# An antibody Fv against a Scardovia CRM domain-containing protein

The surface that this antibody Fv covers on its target, a CRM domain-containing protein from Scardovia, is built from strands, their adjoining loops and one side of a helix. It combines hydrophobic side chains with exposed backbone and several charged groups. All structures and binding outcomes described here come from computation, not experiment.

Target sequence: MTDFAQAPREDPTAGNPALPQDGFPQGDTASSPAPHLEPGRVRKPLTKSQIKSLRTLAQPLKPLVIIGKNNVTDAVANQVDQTLEGRELVKVQVLGESDVSSAEAAAALADRLHAAVISVMGKRAVLYRRSRRNDIDHIRLGV

Starting Fv: VH: EVQLQESGPSLVKPSQTLSLTCSVTGDSVTNGLWSWIRKFPGNKLEYMGYINFDGSTYYHPSLKSRISITRDTSKNQHYLQLSSVTTEDTATYYCANTLDGYWGEGTLVTVSA VL: DIVLTQSPATLSVTPGDSVSLSCRASQSVSDYLHWYQQKSHESPRLLIKYASELESGIPSRFSGSGSGTDFTLSINSVETEDFGMYFCQQLQSNPYTFGGGTKLEIK

Structure prediction before any mutation:
Amino acid sequence: MTDFAQAPREDPTAGNPALPQDGFPQGDTASSPAPHLEPGRVRKPLTKSQIKSLRTLAQPLKPLVIIGKNNVTDAVANQVDQTLEGRELVKVQVLGESDVSSAEAAAALADRLHAAVISVMGKRAVLYRRSRRNDIDHIRLGV
Amino acid sequence: EVQLQESGPSLVKPSQTLSLTCSVTGDSVTNGLWSWIRKFPGNKLEYMGYINFDGSTYYHPSLKSRISITRDTSKNQHYLQLSSVTTEDTATYYCANTLDGYWGEGTLVTVSA
Amino acid sequence: DIVLTQSPATLSVTPGDSVSLSCRASQSVSDYLHWYQQKSHESPRLLIKYASELESGIPSRFSGSGSGTDFTLSINSVETEDFGMYFCQQLQSNPYTFGGGTKLEIK
Repeated sequence: MTDFAQAPREDPTAGNPALPQDGFPQGDTASSPAPHLEPGRVRKPLTKSQIKSLRTLAQPLKPLVIIGKNNVTDAVANQVDQTLEGRELVKVQVLGESDVSSAEAAAALADRLHAAVISVMGKRAVLYRRSRRNDIDHIRLGV
Repeated sequence: EVQLQESGPSLVKPSQTLSLTCSVTGDSVTNGLWSWIRKFPGNKLEYMGYINFDGSTYYHPSLKSRISITRDTSKNQHYLQLSSVTTEDTATYYCANTLDGYWGEGTLVTVSA
Repeated sequence: DIVLTQSPATLSVTPGDSVSLSCRASQSVSDYLHWYQQKSHESPRLLIKYASELESGIPSRFSGSGSGTDFTLSINSVETEDFGMYFCQQLQSNPYTFGGGTKLEIK
């Protein structure tokens, strides 16, 4: 029996439904291109107060990303990623022909993009991720 | 505020191609889902098709052989082309984002010899 | 195609009356149904999304209910600006379709 020391640690976000543990998917250090964790990205779970504040900010948002019959595609994920880096909040919507619910789409996007699901309501969901950009007005999360 | 405005000819001859432009301000055509709808005499509405944020399109099956919806993201516009028109294509044409409830003012297109 | 049948075709009322407009789908559209108002020479105005969500800026006298195949738009105490055409639209499956409309007119 070969030693399965190769069994890499499961993505730490699998057991934490509130938030991904870190930003970019998994990152080993510079000794390899790190698929698990981007260097310097550390995330703490959002508090209930922070989630409530983000929900208030998200109420007037329009769904920018529309998920159709092809479900969560690379195009969907890329647009969500770009919007999170520019605005830190994004509303997505699923169409009736999609095979995924808004909750399922949001969970998949949050896991892939290391974002937080802020709300799921009807056919829409809201994702949050703090941007690494220094040229935008970051959303202020109080306590 | 999001605003949509249709432009194009008000009179088109049978067998020609109807070409309309939707100019969008206050939002990007790369956000959301952008539609063309027409209203016939007698107040009947038909959903013609859409272009999604990623450039993918859907067309009503009855129009599929004659319709094209495209966009120019640098001009923030999307377009309707409907070929081989007949007098039955006479309608008021709207561009819209119906998921968010934004409609243009509409433009009447008459197909007449 | 999913057919939406609106009834009545015309409804004549006096301001202050409360009314209900019906939209019935030929097959389930779940809650993927919008309600629009359209006055003469104007664009459609979204009133209700997804059967029951009141659109921002729409007076609270408007409400929507139903799911599946049977939907209702209610107007509590009709005002003079409410007269016009009302349409339902399903967004459950392509092609998306509209109802034939209900004309709300002054008695």

Residues are numbered sequentially along each chain, without an antibody numbering scheme. Binder residues carry the label VH or VL.

In the starting model, VH Leu33 and VH Leu99 rest on target Ile66 and Leu95, while VH Phe53 reaches the helix. Around them, the Fv meets the target's basic Lys62, Lys123 and Arg124 and its acidic Glu97. Each mutant is built on the running best and compared with it, beginning with the starting Fv.

## The hydrophobic patch and its border

The first mutant has asparagine in place of VL Ser30 and phenylalanine in place of VL Tyr32. The serine only grazes target Lys123. The tyrosine lies against target Leu95, Gly96 and Lys123 and forms a hydrogen bond with the backbone of target Val94.

This mutant ranks about the same and is not kept. The asparagine finds no lasting contact, and the phenylalanine preserves the packing without the hydrogen bond. The ring therefore seems to matter more than its hydroxyl.

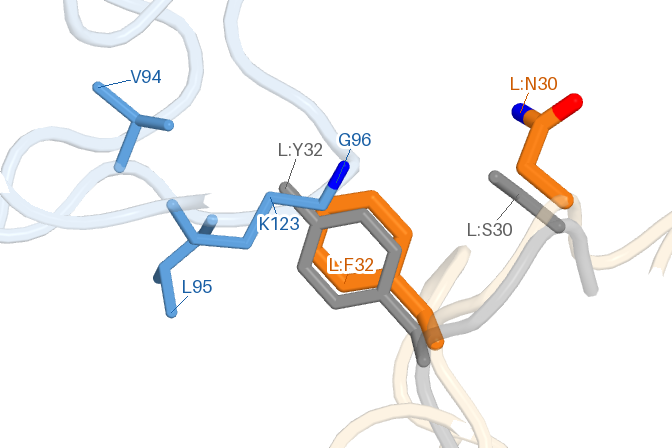
Phenylalanine in place of VL Tyr32 and asparagine in place of VL Ser30, with old side chains gray, new ones orange, and target Val94, Leu95, Gly96 and Lys123 blue. Here and below, any dashes link polar atoms that lie close in one sampled model; the text goes by what most predictions agree on, which may be fewer bonds.

Next come tyrosine in place of VH Leu33 and leucine in place of VL Tyr96. The original leucine sits on target Ile66 and Leu95, and the original tyrosine brushes target Leu95 and Glu97.

The pair ranks far worse. The model cannot place the Fv reliably, so there are no new contacts to read. A tyrosine may be too bulky for the space the leucine fills, although either substitution could be responsible.

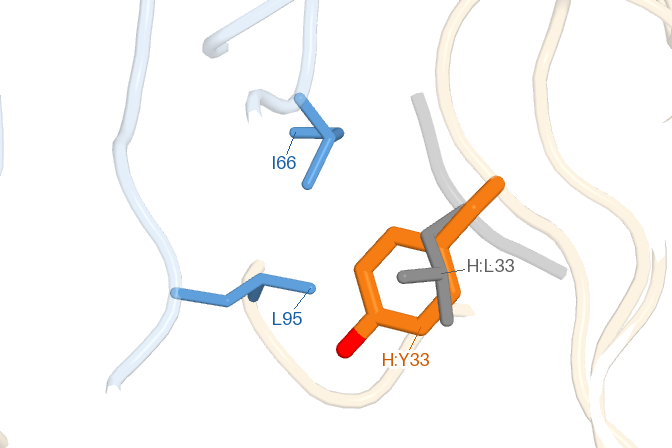
Tyrosine in place of VH Leu33, overlaid on the earlier pose beside target Ile66 and Leu95.

Another mutant combines glutamate in place of VH Phe53 with valine in place of the lightly engaged VL Tyr96. The phenylalanine spans Val65 and Ile66 on a target strand and Ala75, Val76 and Gln79 on the target helix.

It too ranks far worse, with no dependable binding geometry. Burying a carboxylate against this largely nonpolar surface is probably costly, but that effect cannot be separated from the loss of the VL tyrosine.

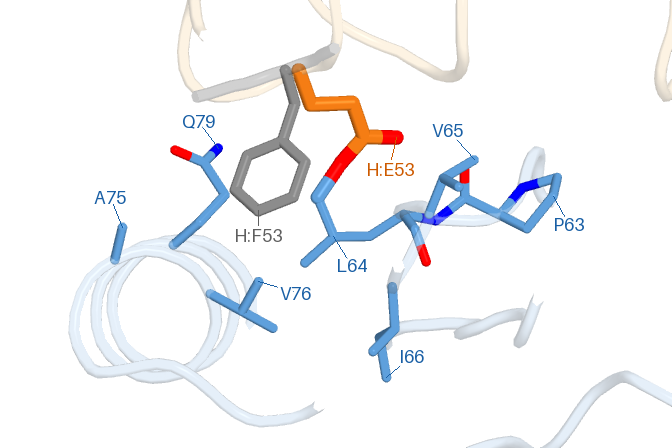
Glutamate in place of VH Phe53, with target residues including Val65, Ile66, Ala75, Val76 and Gln79.

## The charged rim and neighbouring loops

At the rim, a mutant carries aspartate in place of VL Lys49 and tyrosine in place of VL Asn94. The lysine, a framework residue, lies near the likewise positive target Arg124. The asparagine donates a hydrogen bond to target Glu97.

The result ranks far worse, and its position on the target is uncertain. Removing a repulsion looks helpful, but the aspartate may sit poorly near VL Glu53, which already pairs with that arginine. Alternatively, tyrosine may be too large to reproduce the asparagine's hydrogen bond.

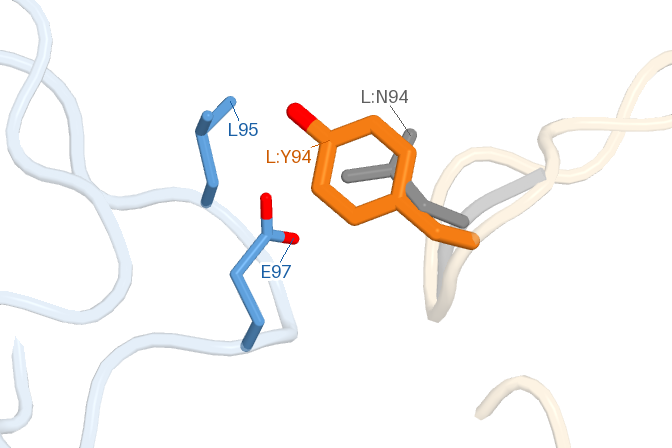
Tyrosine in place of VL Asn94, overlaid on the earlier pose beside target Leu95 and Glu97.

In CDR-H3, the next substitution is glutamate in place of VH Asp100, which rests against target Lys62.

This mutant ranks better and becomes the running best. The glutamate contacts target Pro63 and forms a salt bridge with target Arg124, while VL Asn94 gains a backbone hydrogen bond to target Glu97. Since the charge is unchanged, the likely benefit is reach: an extra methylene brings the carboxylate to the arginine.

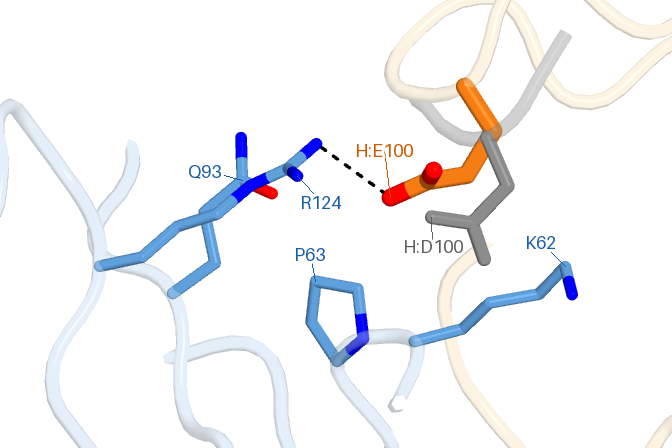
Glutamate in place of VH Asp100, with target Lys62, Pro63, Gln93 and Arg124.

To this design are added glutamine in place of VH Gly26 and lysine in place of VL Gln92. The glycine has no persistent target contact. VL Gln92 lies against target Gly96, hydrogen-bonds to its backbone, and shares a main-chain hydrogen bond with target Glu97.

The combination ranks better, and both substitutions are carried forward. The Fv shifts on the target, VH Gln26 just reaches target Lys62, and VL Lys92 keeps the contacts of its predecessor. VL Asn94 loses its recently gained backbone bond. These contacts do not explain the improvement.

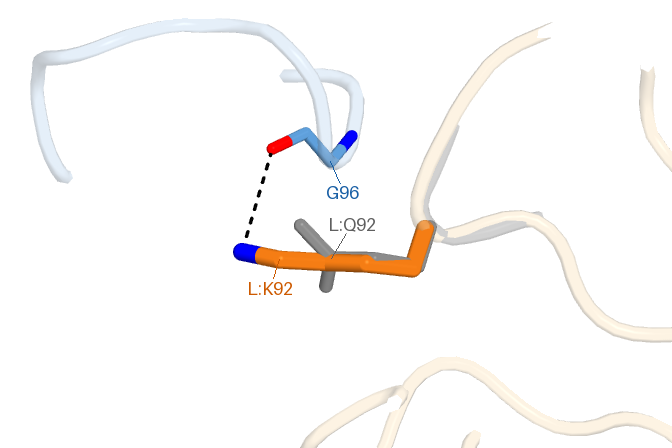
Lysine in place of VL Gln92 beside target Gly96, with the old binder overlaid on the new pose.

The following mutant has serine in place of VH Asn31, which leans on target Leu64, and alanine in place of VL Leu91, which skims target Gly96 and Glu97.

It ranks far better and takes over as the running best. Both new residues touch what the old ones did, and VH Glu100 trades its packing on target Pro63 for target Lys62. Smaller side chains may let the loops settle with less strain, but the contacts offer no clear cause, and neither substitution is tested alone.

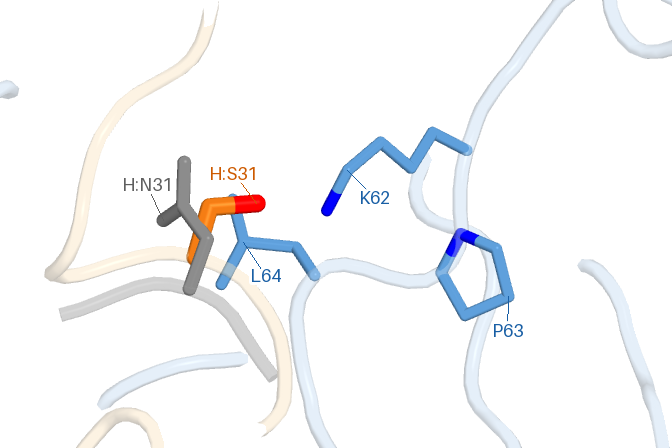
Serine in place of VH Asn31, with target Lys62, Pro63 and Leu64.

## The CDR-L1 ring and the target backbone

One mutant puts lysine in place of VL Tyr32. In the running best, this ring still covers target Leu95, Gly96 and Lys123, though without its original hydrogen bond.

The lysine mutant ranks far worse and yields no trustworthy model of the complex. It probably suffers both from losing a flat packing surface and from bringing a positive charge close to target Lys123.

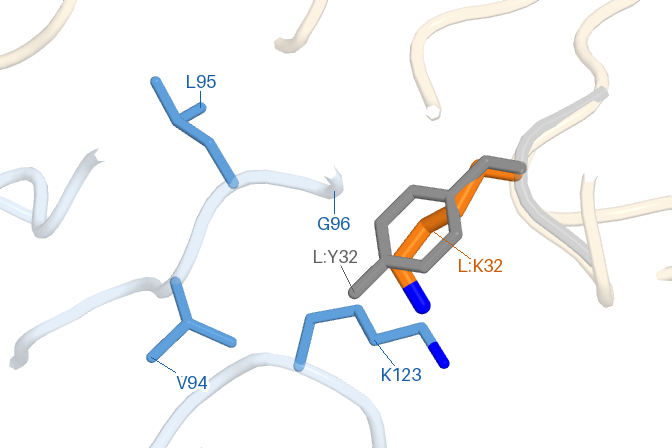
Lysine in place of VL Tyr32, overlaid on the earlier pose beside target Val94, Leu95, Gly96 and Lys123.

In CDR-H2, the next substitution is glycine in place of VH Asn52, whose side chain hydrogen-bonds to the backbone of target Ile66.

With this change alone, the Fv ranks far worse. The glycine makes no sustained contact, although VH Leu99 gains packing against target Gln93 and a backbone hydrogen bond to target Arg124. These gains apparently cannot replace the asparagine's anchor, and glycine may also loosen the loop.

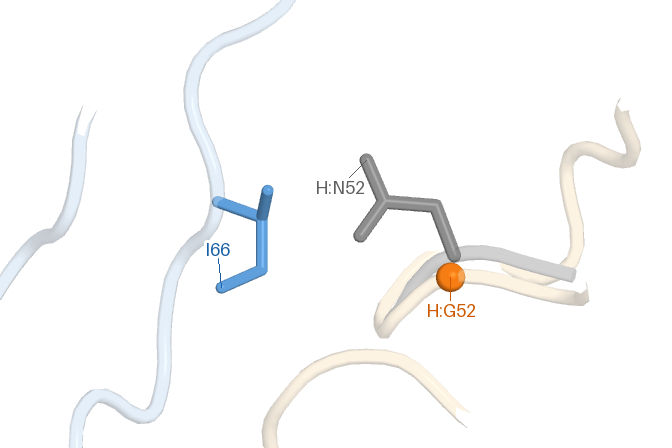
Glycine in place of VH Asn52, beside target Ile66.

Valine in place of VH Ile51 is then paired with leucine in place of VL Tyr32. The isoleucine has no regular partner on the target, whereas the tyrosine covers target Leu95, Gly96 and Lys123.

This pair ranks far worse. The valine stays out of contact, the leucine touches only target Lys123, and the Fv moves. VH Glu100 regains target Pro63 but loses its salt bridge to target Arg124. Also lost are the bridge from VL Asp31 to target Lys123 and the hydrogen bond from VL Lys92 to target Gly96. The valine may contribute, but the phenylalanine, lysine and leucine mutants together suggest that VL position 32 needs an aromatic ring.

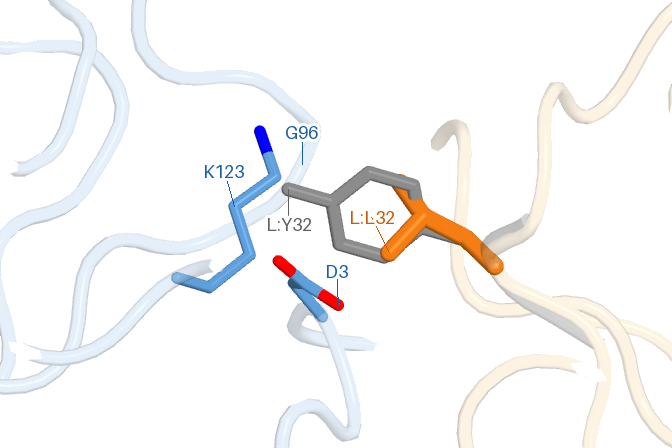
Leucine in place of VL Tyr32, with target Asp3, Gly96 and Lys123 and the old binder overlaid on the new pose.

In CDR-H1, a mutant has alanine in place of VH Ser31 and proline in place of VH Gly32. Both original residues meet target Leu64, the serine by packing and the glycine through a hydrogen bond between backbones.

The mutant ranks far worse. The alanine loses contact, and the proline presses against target Pro63, Leu64 and Ile66 without the hydrogen bond. Elsewhere, VH Leu99 reaches target Gln93, and VH Glu100 exchanges packing on target Lys62 for a salt bridge. Proline lacks an amide hydrogen and restricts the backbone, making it the likelier cause, though the alanine may share responsibility.

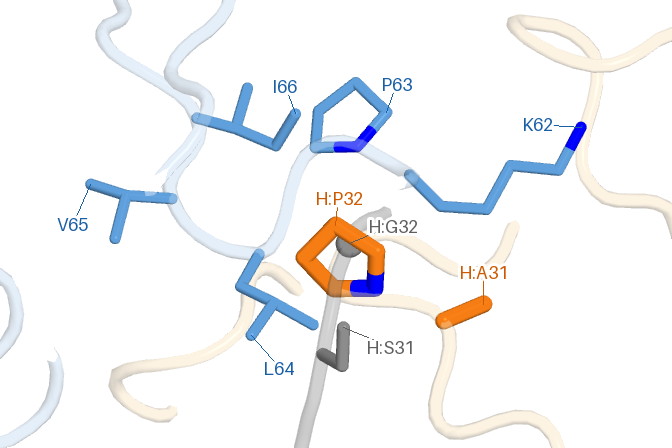
Alanine in place of VH Ser31 and proline in place of VH Gly32, with target Lys62 through Ile66.

## CDR-L3 and the VH loops

The next mutant carries aspartate in place of VH Gly55 and isoleucine in place of VL Tyr96. The glycine has no stable target contact. The tyrosine, marginal at the start, now lies against target Glu97 and hydrogen-bonds to it.

This design ranks worse. Neither new residue holds a contact, although VH Tyr50 gains packing on target Leu95 and VH Phe53 on target Ala75. Losing the tyrosine's hold on the glutamate is a plausible explanation, but the added charge may also matter.

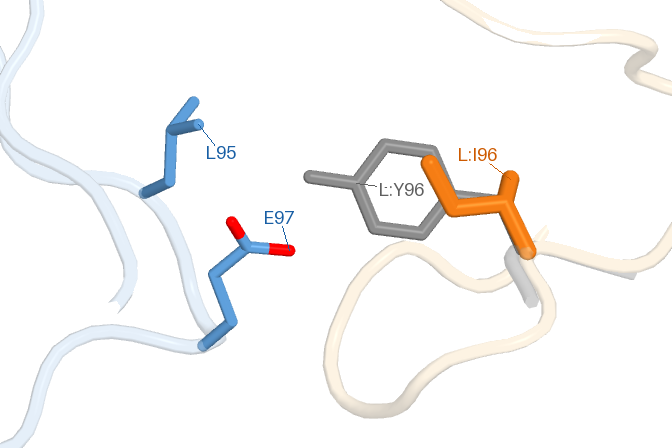
Isoleucine in place of VL Tyr96, with target Leu95 and Glu97.

Proline in place of VH Glu100 comes together with glutamine in place of VL Lys92. The glutamate touches target Lys62 and pairs with target Arg124, while the lysine engages target Gly96 and Glu97.

The combination ranks far worse, and no reliable arrangement of the complex emerges. Glutamine makes the same contacts as lysine in earlier designs, so suspicion falls mainly on the proline, which cannot form the salt bridge and may distort CDR-H3.

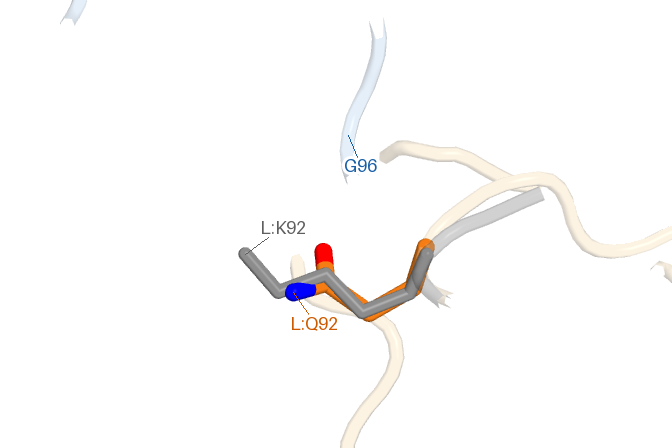
Glutamine in place of VL Lys92, beside target Gly96.

Another mutant has methionine in place of VH Gly32 and tyrosine in place of VH Asn52. The original residues hydrogen-bond to the target backbone at Leu64 and Ile66, respectively.

It ranks far worse, leaving the placement of the Fv unresolved. Large side chains probably obstruct the close approach that these bonds require, although their separate effects are unknown.

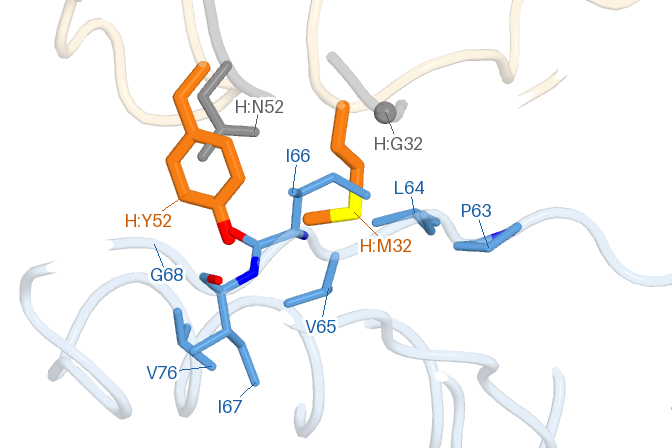
Methionine in place of VH Gly32 and tyrosine in place of VH Asn52, overlaid on the earlier pose beside target Pro63 through Gly68 and Val76.

## The whole interface

The best design overall is the seventh mutant, which ranks far better than the starting Fv and has a confidently predicted interface. It differs from the start by VH Gln26, VH Ser31, VH Glu100, VL Ala91 and VL Lys92.

Final Fv: VH: EVQLQESGPSLVKPSQTLSLTCSVTQDSVTSGLWSWIRKFPGNKLEYMGYINFDGSTYYHPSLKSRISITRDTSKNQHYLQLSSVTTEDTATYYCANTLEGYWGEGTLVTVSA VL: DIVLTQSPATLSVTPGDSVSLSCRASQSVSDYLHWYQQKSHESPRLLIKYASELESGIPSRFSGSGSGTDFTLSINSVETEDFGMYFCQQAKSNPYTFGGGTKLEIK

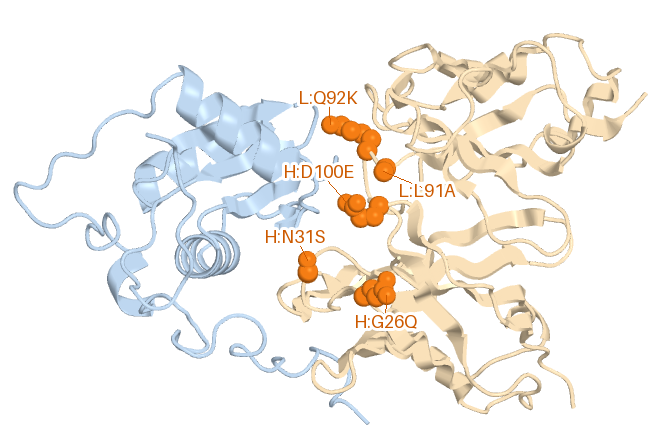
The final complex, with the target pale blue, the binder pale orange and the side chains that differ from the start as orange spheres.

The predictions favor a binder that covers target Ile66 and Leu95 with aliphatic side chains, as VH Leu33 and VH Leu99 do. They favor aromatic rings on either side, at VH position 53 against the helix and at VL position 32, where the hydroxyl appears dispensable. Along the exposed target backbone, they favor the compact hydrogen-bonding residues VH Gly32 and VH Asn52.

At the rim, the preferred design has a glutamate at VH position 100, long enough to reach target Arg124, and surrounds target Glu97 with the donors VH Tyr50, VL Asn94 and VL Tyr96. The small VH Ser31 and VL Ala91 are supported only as a pair, as are VH Gln26 and VL Lys92. The predictions argue against replacing the contacting rings with charged or aliphatic side chains, and against bulky residues or proline where the VH loops fit closely to the target.